Biochemist: Which surface of the target, phosphoenolpyruvate-protein phosphotransferase, does this minibinder cover?

Target: MVLEGKSVFGGIAIGRLSIYNKKENQVKREKITDVEAEITRFTDAKETAKEQLKGFYKKAVKEVGEVNAAIFEVHQMMLDDLDYVESITNMIRTQEVNAEFAVASTGDNFSKMFAAMDDDYMKERAADVKDISNRVISILQNAENGSVTGEEPVILLADDLAPSETVQLDKSKVLSFVTRHGSTNSHTAILARTMNIPALIGIDFSEDVNGKMGIVDGYTGTLYIEPDEEIMKKYEAKKPRMKIRSVFYWN

Starting binder: QGFHFFIKKAEKIKKELEKEFDILFKEKGVDENISPEELYEKYFKEKAEYSLFLAAYKEYKKKKKQ

Structure prediction before any mutation:
Amino acid sequence: MVLEGKSVFGGIAIGRLSIYNKKENQVKREKITDVEAEITRFTDAKETAKEQLKGFYKKAVKEVGEVNAAIFEVHQMMLDDLDYVESITNMIRTQEVNAEFAVASTGDNFSKMFAAMDDDYMKERAADVKDISNRVISILQNAENGSVTGEEPVILLADDLAPSETVQLDKSKVLSFVTRHGSTNSHTAILARTMNIPALIGIDFSEDVNGKMGIVDGYTGTLYIEPDEEIMKKYEAKKPRMKIRSVFYWN
Amino acid sequence: QGFHFFIKKAEKIKKELEKEFDILFKEKGVDENISPEELYEKYFKEKAEYSLFLAAYKEYKKKKKQ
């Protein structure tokens, strides 16, 4: 099977396809009895999320530079936004609901608000509100992040990758990025260029490709799924070797 | 509407950026073909976060194409 999209960075990758499993936070609406304890639980989770984002900033500066790491500063600012915080705490007080539900509901509402704005910068904040809300919910639930599983390096397939997800990846396990969505200026695209690995956007893969052998052609923007022997031989002869990461990179 | 402080701060900065673009391009003669990356590094690194700067710059160039 052959799928075509747009190349973000050239190169050839041959390996198993692995679909990145985002952990969906299953949030139930639950009544609580101690409103102030629940607000404290939210506040502590919010401060923990901010400390995590500070760590992600420091790591991202090393990987992609200060300009591209700045999104983690934006996320910290959004977590401290008074309307965001007060909407959550007021919902806990007035509806006597768990913090997880208050964060999820508030995050969804504000994501929709940003998505409806007639300003491209603000529309992009819709994803950011969801990302920070999911981070707080994960902390509240003691949930583990999504990850690449297994011991061998893979071609990573996703709908999209949040900036925090890219920072947390074990880069030694990633041969290529292939996404359904994104742009040539996305955080994933920038990371792929810094890593000198091929990356494709706009590939509409089905879930049944997970675990199959694949070839990414970053020169043509092509993903081969279960390539035949002839195609495999062609690309094995052309595959550039993975090298130690160069210190010369474009920002 | 929520996120009022975040939105107001971003809009204020965008308006200030638009004024600075006019000064640099119309009054100080900066080459309009300068890359956004070079423009940011030379004049805006300490004034705005890059994604907000880039959005303001794209909006400015779009308006000036008329």
């Amino acid at each position: 099977m052959v799928l075509e999209g747009k190349s973000v960075f050239g190169g050839i990758a041959i390996g198993r396809l692995s679909i990145y499993n985002k952990k969906e936070n299953q949030v139930k609406r639950e009544k609580i009895t101690d409103v102030e304890a629940e607000i404290t639980r939210f506040t502590d989770a919010k401060e923990t999320a901010k400390e995590q984002l500070k760590g992600f900033y420091k790591k991202a500066v090393k990987e992609v530079g200060e300009v591209n790491a700045a999104i983690f500063e934006v996320h910290q600012m959004m977590l401290d936004d008074l309307d965001y915080v007060e909407s959550i705490t007021n919902m806990i007080r007035t509806q006597e609901v768990n913090a997880e539900f208050a964060v999820a509901s508030t995050g969804d509402n504000f994501s929709k608000m940003f998505a409806a704005m007639d300003d491209d910068y603000m529309k992009e904040r819709a994803a950011d509100v969801k990302d920070i809300s999911n981070r707080v919910i994960s902390i509240l639930q003691n949930a583990e992040n999504g990850s690449v599983t297994g011991e061998e390096p893979v071609i990573l397939l996703a709908d999209d990758l949040a900036p925090s997800e890219t920072v947390q990846l074990d880069k030694s396990k990633v041969l290529s990025f292939v996404t359904r969505h994104g742009s040539t200026n996305s955080h994933t695209a920038i990371l792929a260029r810094t890593m000198n690995i091929p990356a494709l956007i706009g590939i509409d893969f089905s879930e049944d490709v997970n675990g199959k052998m694949g070839i990414v052609d970053g020169y043509t923007g092509t993903l081969y799924i279960e390539p035949d022997e002839e195609i495999m031989k062609k690309y094995e002869a052309k595959k550039p070797r993975m090298k130690i990461r160069s210190v010369f990179y474009w920002n | 509407q929520g996120f009022h402080f975040f939105i107001k701060k971003a809009e204020k900065i965008k308006k200030e950026l638009e004024k600075e673009f006019d000064i640099l391009f119309k009054e100080k003669g900066v080459d309009e073909n300068i890359s956004p990356e070079e423009l940011y590094e030379k004049y805006f690194k300490e004034k705005a976060e890059y994604s907000l700067f880039l959005a303001a710059y794209k909006e400015y160039k779009k308006k000036k194409k008329q």

Structural biologist: A mostly helical face, with a hydrophobic patch around Met78, Phe110, Met113 and Phe114, and acidic residues nearby, including Asp83 and Asp119. Any residue we number above 66 is the target's; the rest are the binder's. All the structures, and every gain, loss or lack of change, are computed estimates rather than measurements.

Biochemist: What does F3Y/A10G/E11L do?

Structural biologist: It is predicted to be very harmful. Binder Phe3 originally nestles among target Met78, Tyr84, Phe110 and Phe114, while Ala10 and Glu11 contribute little contact. The variant has no reliable placement. Burying a hydroxyl may be costly, and glycine can weaken a helix.

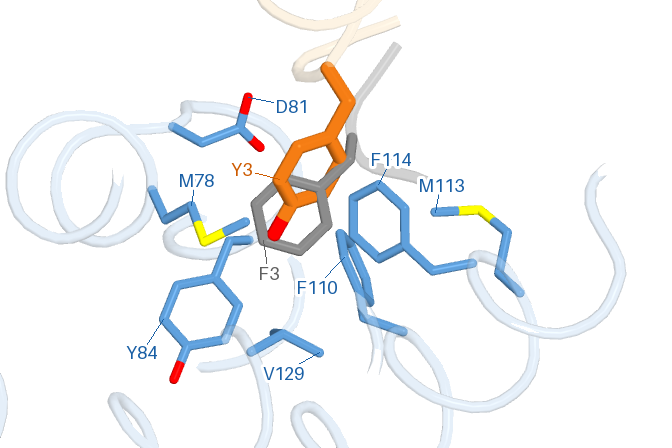
F3Y beside target Met78, Tyr84, Phe110 and Phe114, with the old side chain gray, the new one orange and target residues blue. Dashes in these pictures mark polar contacts in a single prediction; some don't hold up in repeat predictions, and the text doesn't count them.

Biochemist: And G2K/F6L/K45A, on the starting design?

Structural biologist: A predicted gain, making this the best design so far. Lys2 lies against target Asp83, Phe110 and Met113, which glycine hardly reached. Leu6 keeps Met77, Phe114 and Arg125 but gives up Val74 and Met78, and position 45 stays peripheral. The binder also shifts, so the credit can't be assigned.

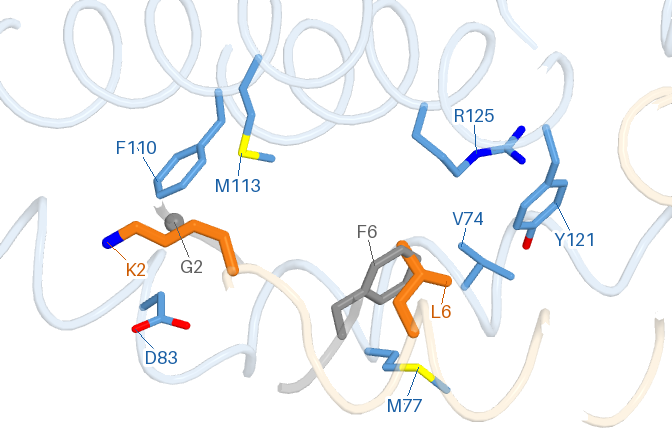
F6L and G2K near target Met77, Asp83, Phe110, Met113 and Arg125.

Biochemist: What about F3H/K14R/E41T/A48I on that new design?

Structural biologist: A large predicted loss, with no dependable pose. Histidine is smaller and more polar than Phe3, probably a poor match for its greasy pocket. Arginine also replaces Lys14, which pairs with target Asp119. Positions 41 and 48 only graze the target.

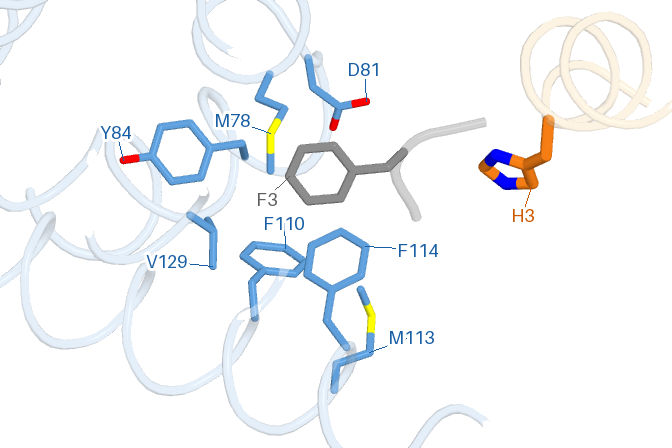
F3H near target Met78, Tyr84 and Phe114, with the variant laid onto the earlier design's pose.

Biochemist: Suppose it is F3H/F5M/L6F/A48G?

Structural biologist: That is predicted to diminish binding sharply, and the pose is uncertain. Phe5 and Ala48 had little contact to lose, and phenylalanine at 6 was accommodated in the starting design, so I suspect His3.

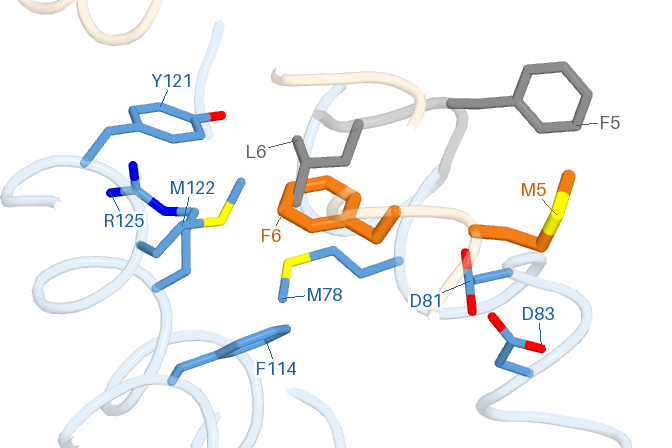
L6F and F5M near target Met78, Asp81, Phe114 and Arg125.

Biochemist: How does H4S/K9Y/K14Q fare?

Structural biologist: The predicted loss is large. Positions 4 and 9 make only glancing contact before and after. Neutral Gln14 gives up the salt bridge to target Asp119, the likeliest cause.

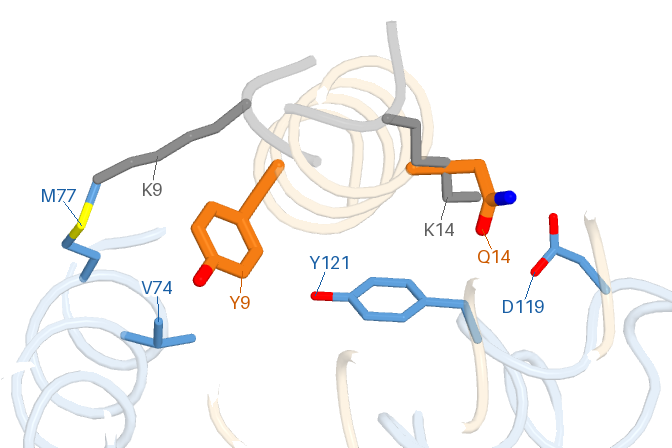
K14Q and K9Y with target Met77, Asp119 and Tyr121.

Biochemist: And K9Y/K14Q/A56L?

Structural biologist: Strongly harmful, by prediction, and no placement is convincing. Ala56 had no stable contact, and the charge facing target Asp119 is again removed. These last two variants also share Tyr9, though, so they can't separate it from Gln14.

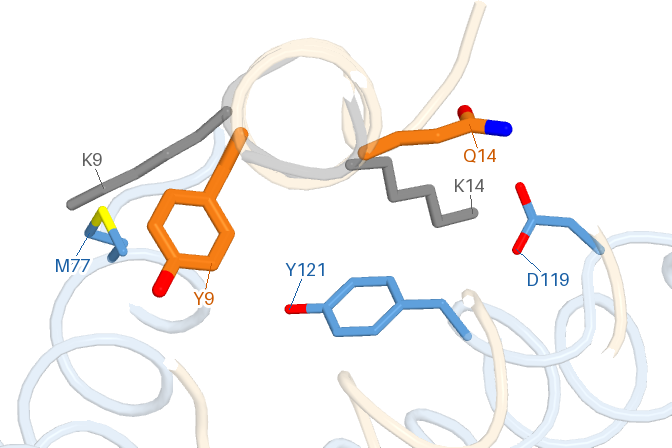
K9Y and K14Q near target Met77, Asp119 and Tyr121.

Biochemist: What happens with H4S/A10L/E41N/A55S?

Structural biologist: It is predicted to boost binding and becomes the best design so far. The larger Leu10 reaches target Met122 as well as Tyr121, and Ser55 gives Asp119 a hydrogen bond that alanine's side chain cannot. Either could help. Ser4 and Asn41, like their predecessors, just brush the surface.

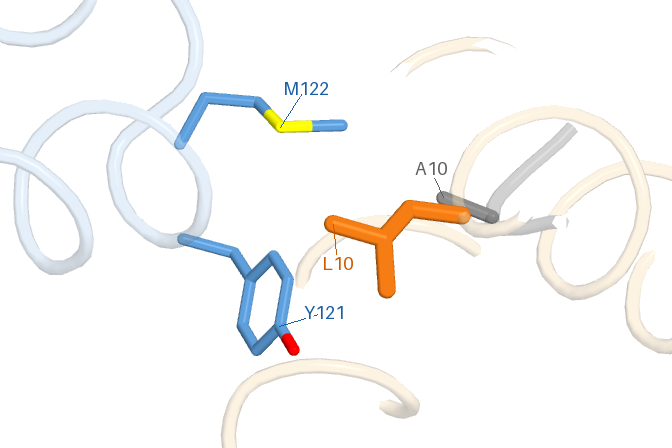
A10L against target Tyr121 and Met122.

Biochemist: Building on that, F3Y/K14R/K47S/S55V?

Structural biologist: Predicted binding drops steeply, leaving no trustworthy pose. Lys47 is marginal, but the other mutations alter the pocket residue and both partners of target Asp119. Valine has no hydroxyl to continue Ser55's hydrogen bond.

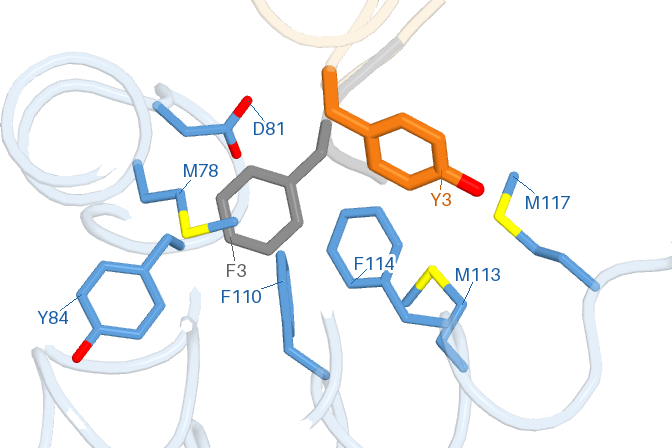
F3Y among target Met78, Tyr84, Phe110, Phe114 and Met117.

Biochemist: What of K9Y/K28I/A56L?

Structural biologist: This is predicted to be helpful, and is now the best design so far. Tyr9 rests on target Met77, as lysine did, and positions 28 and 56 make no lasting contact, so the local contacts don't explain it. Elsewhere, Ser4 and the Phe3 backbone gain hydrogen bonds to Asp83. Tyr9 being acceptable here points to Gln14 in the earlier losses.

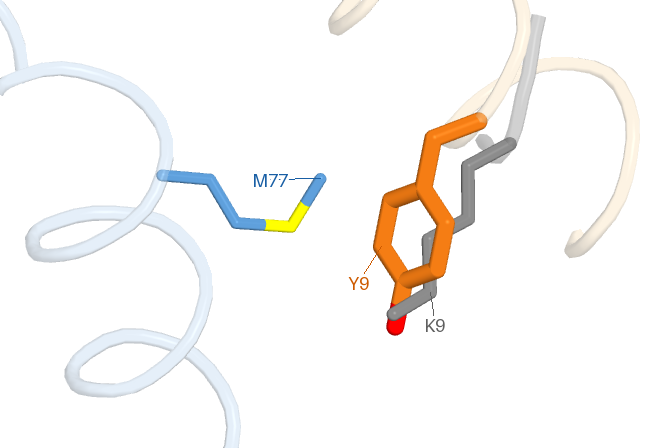
K9Y beside target Met77.

Biochemist: From there, K2L/L54N/S55T?

Structural biologist: A heavy predicted loss. Leu2 still touches target Phe110 and Met113 but cannot make Lys2's hydrogen bond to Asn109. Asn54 loses leucine's contact with Asp120, and Thr55 bonds to the Tyr121 backbone instead of Asp119. The cost may be shared.

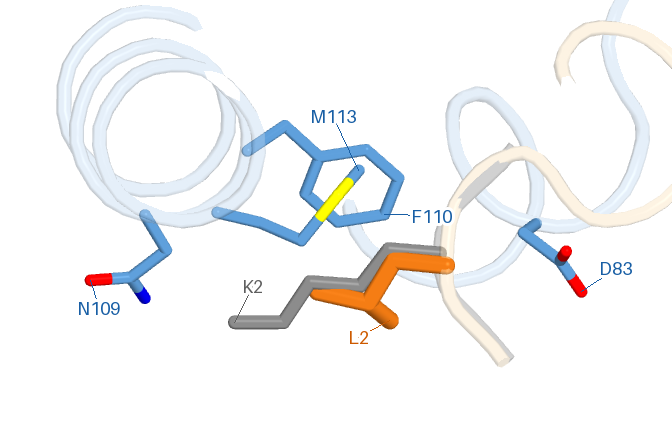
K2L near target Asp83, Asn109, Phe110 and Met113.

Biochemist: How about F5K/E11L/E49S/K58M?

Structural biologist: It is predicted to be harmful, though less severely. Lys5 loses phenylalanine's contact with target Met77, Met58 forfeits a salt bridge to Asp120, and Ser4 lets go of Asp83. Leu11 now leans on Met122, apparently not enough to compensate. Position 49 stays at the fringe.

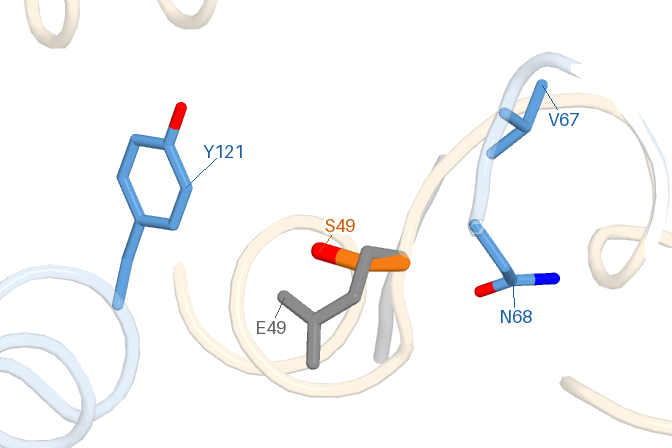
E49S near target Val67, Asn68 and Tyr121.

Biochemist: And F5Q/E11K/E46K?

Structural biologist: The prediction is a large loss. Polar Gln5 leaves target Met77, and Ser4 again loses Asp83, while positions 11 and 46 remain barely involved. Phe5 may help seat the start of the helix, although two charge reversals cloud that reading.

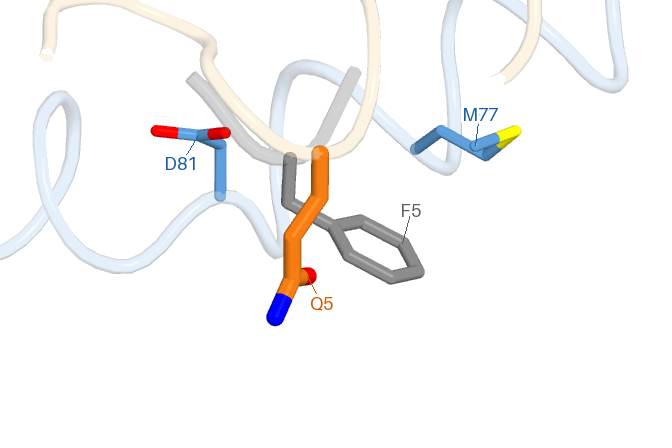
F5Q with target Met77 and Asp81.

Biochemist: What does K2F/S4K/L6H give?

Structural biologist: Greatly diminished predicted binding, with no settled pose. The mutations remove the side chains that hydrogen-bond to target Asn109 and Asp83, and put a polar ring where Leu6 meets Met77 and Met78. Any of these could matter.

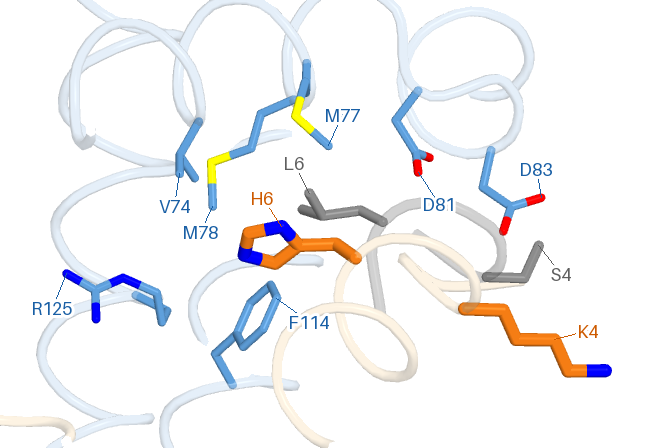
L6H and S4K near target Met77, Met78, Asp81 and Asp83.

Biochemist: And K2I/S4K/E11W?

Structural biologist: Here the predicted harm is severe. Ile2 keeps the hydrophobic contacts but not the bond to target Asn109. Lys4 loses serine's bonds to Asp83 and forms no salt bridge, suggesting that geometry matters more than charge there. Trp11, for all its bulk, only skims Met122.

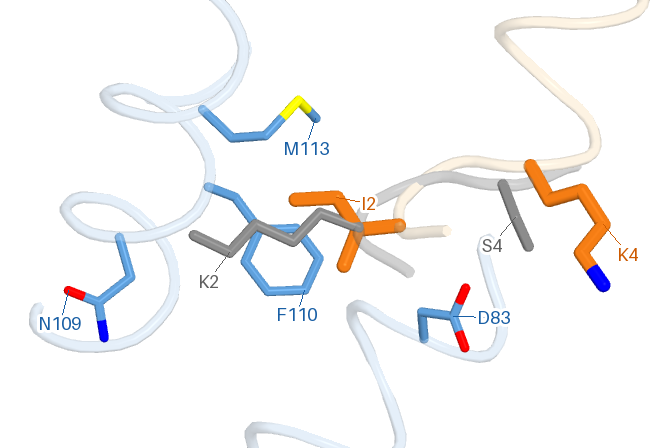
K2I and S4K near target Asp83, Asn109, Phe110 and Met113.

Biochemist: What about F3Y/S4R/Y50F/S55V?

Structural biologist: It is predicted to diminish binding greatly. Tyr3 stays in the pocket, even bonding to the target's Met78 backbone, and Phe50 keeps Asn185. But Arg4 loses Asp83, and Val55 trades the Asp119 bond for contact with Asp120 and Tyr121. So tyrosine can fit, and the lost polar contacts may be responsible.

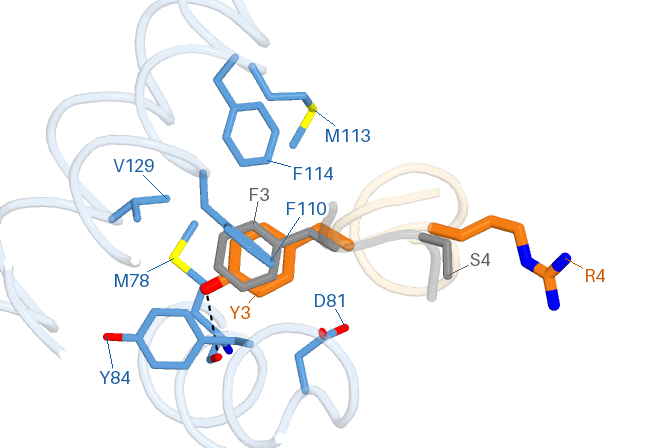
F3Y and S4R near target Met78, Asp81, Tyr84 and Phe114.

Biochemist: How does F3T/Y9L/I13V/L54N come out?

Structural biologist: As a major predicted loss. Thr3 is out of the pocket, presumably too small to fill it, and neighboring Lys2 loses its contacts too. Leu9 keeps target Met77, Val13 stays marginal, and Asn54 swaps packing on Asp120 for a hydrogen bond.

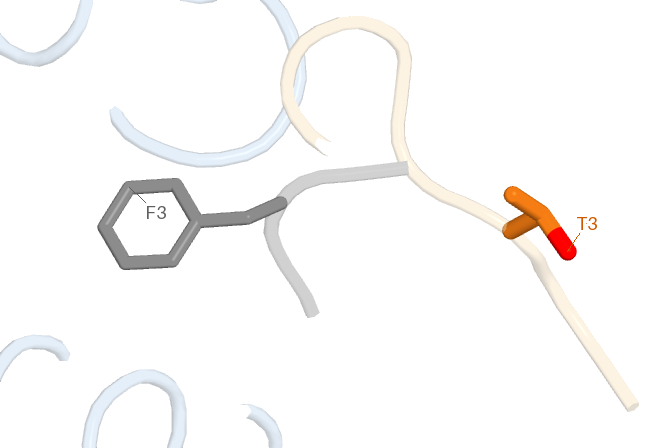
F3T with the old binder laid onto the new pose, where no target residue is close enough to be drawn.

Biochemist: And F5I/E11D/K14M?

Structural biologist: It is predicted to be very harmful. Met14 still lies on target Tyr121 but has no charge for Asp119. Ile5 loses Met77 despite being hydrophobic, and the bonds to Asp83 disappear. Asp11 is as peripheral as glutamate was.

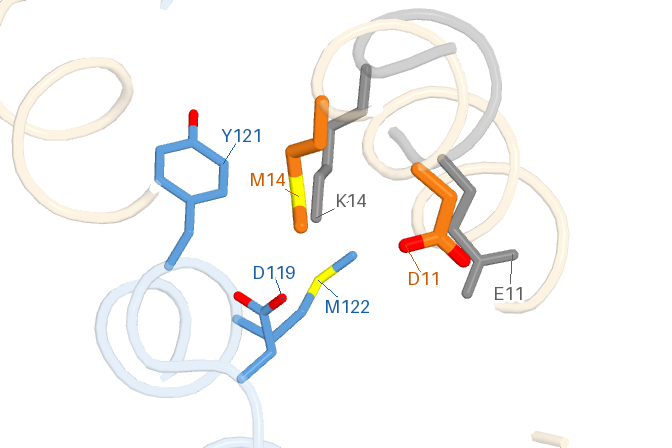
K14M and E11D near target Asp119, Tyr121 and Met122.

Biochemist: Which design is best overall?

Structural biologist: The one combining G2K/F6L/K45A, H4S/A10L/E41N/A55S and K9Y/K28I/A56L. It is predicted to bind far better than the start, with a confidently modelled interface.

Final binder: QKFSFLIKYLEKIKKELEKEFDILFKEIGVDENISPEELYNKYFAEKAEYSLFLSLYKEYKKKKKQ

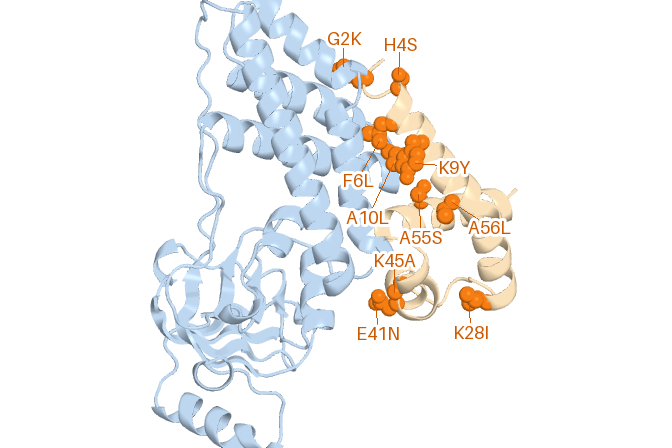
The final complex, with the target pale blue, the binder pale orange and side chains that differ from the start as orange spheres.

Biochemist: So what does this target want from a binder?

Structural biologist: The mutations all came in groups, so individual roles are inferred. The predictions favor phenylalanine at binder position 3, in the pocket formed by target Met78, Tyr84, Phe110, Met113 and Phe114. Around it they favor Phe5 and Leu6 against Met77, Ile7 against Phe114, and Leu10 against Tyr121 and Met122. At the edges they favor well-placed polar groups: Lys2 for Asn109, a small serine at 4 for Asp83, Lys14 and Ser55 for Asp119, and Lys58 for Asp120.

They argue against small or polar residues at 3, long basic ones at 4, and trading those polar partners for hydrophobic side chains. Every variant that replaces Phe3, Phe5 or Lys14 is a predicted loss, even when the substitute is as similar as tyrosine at 3 or arginine at 14.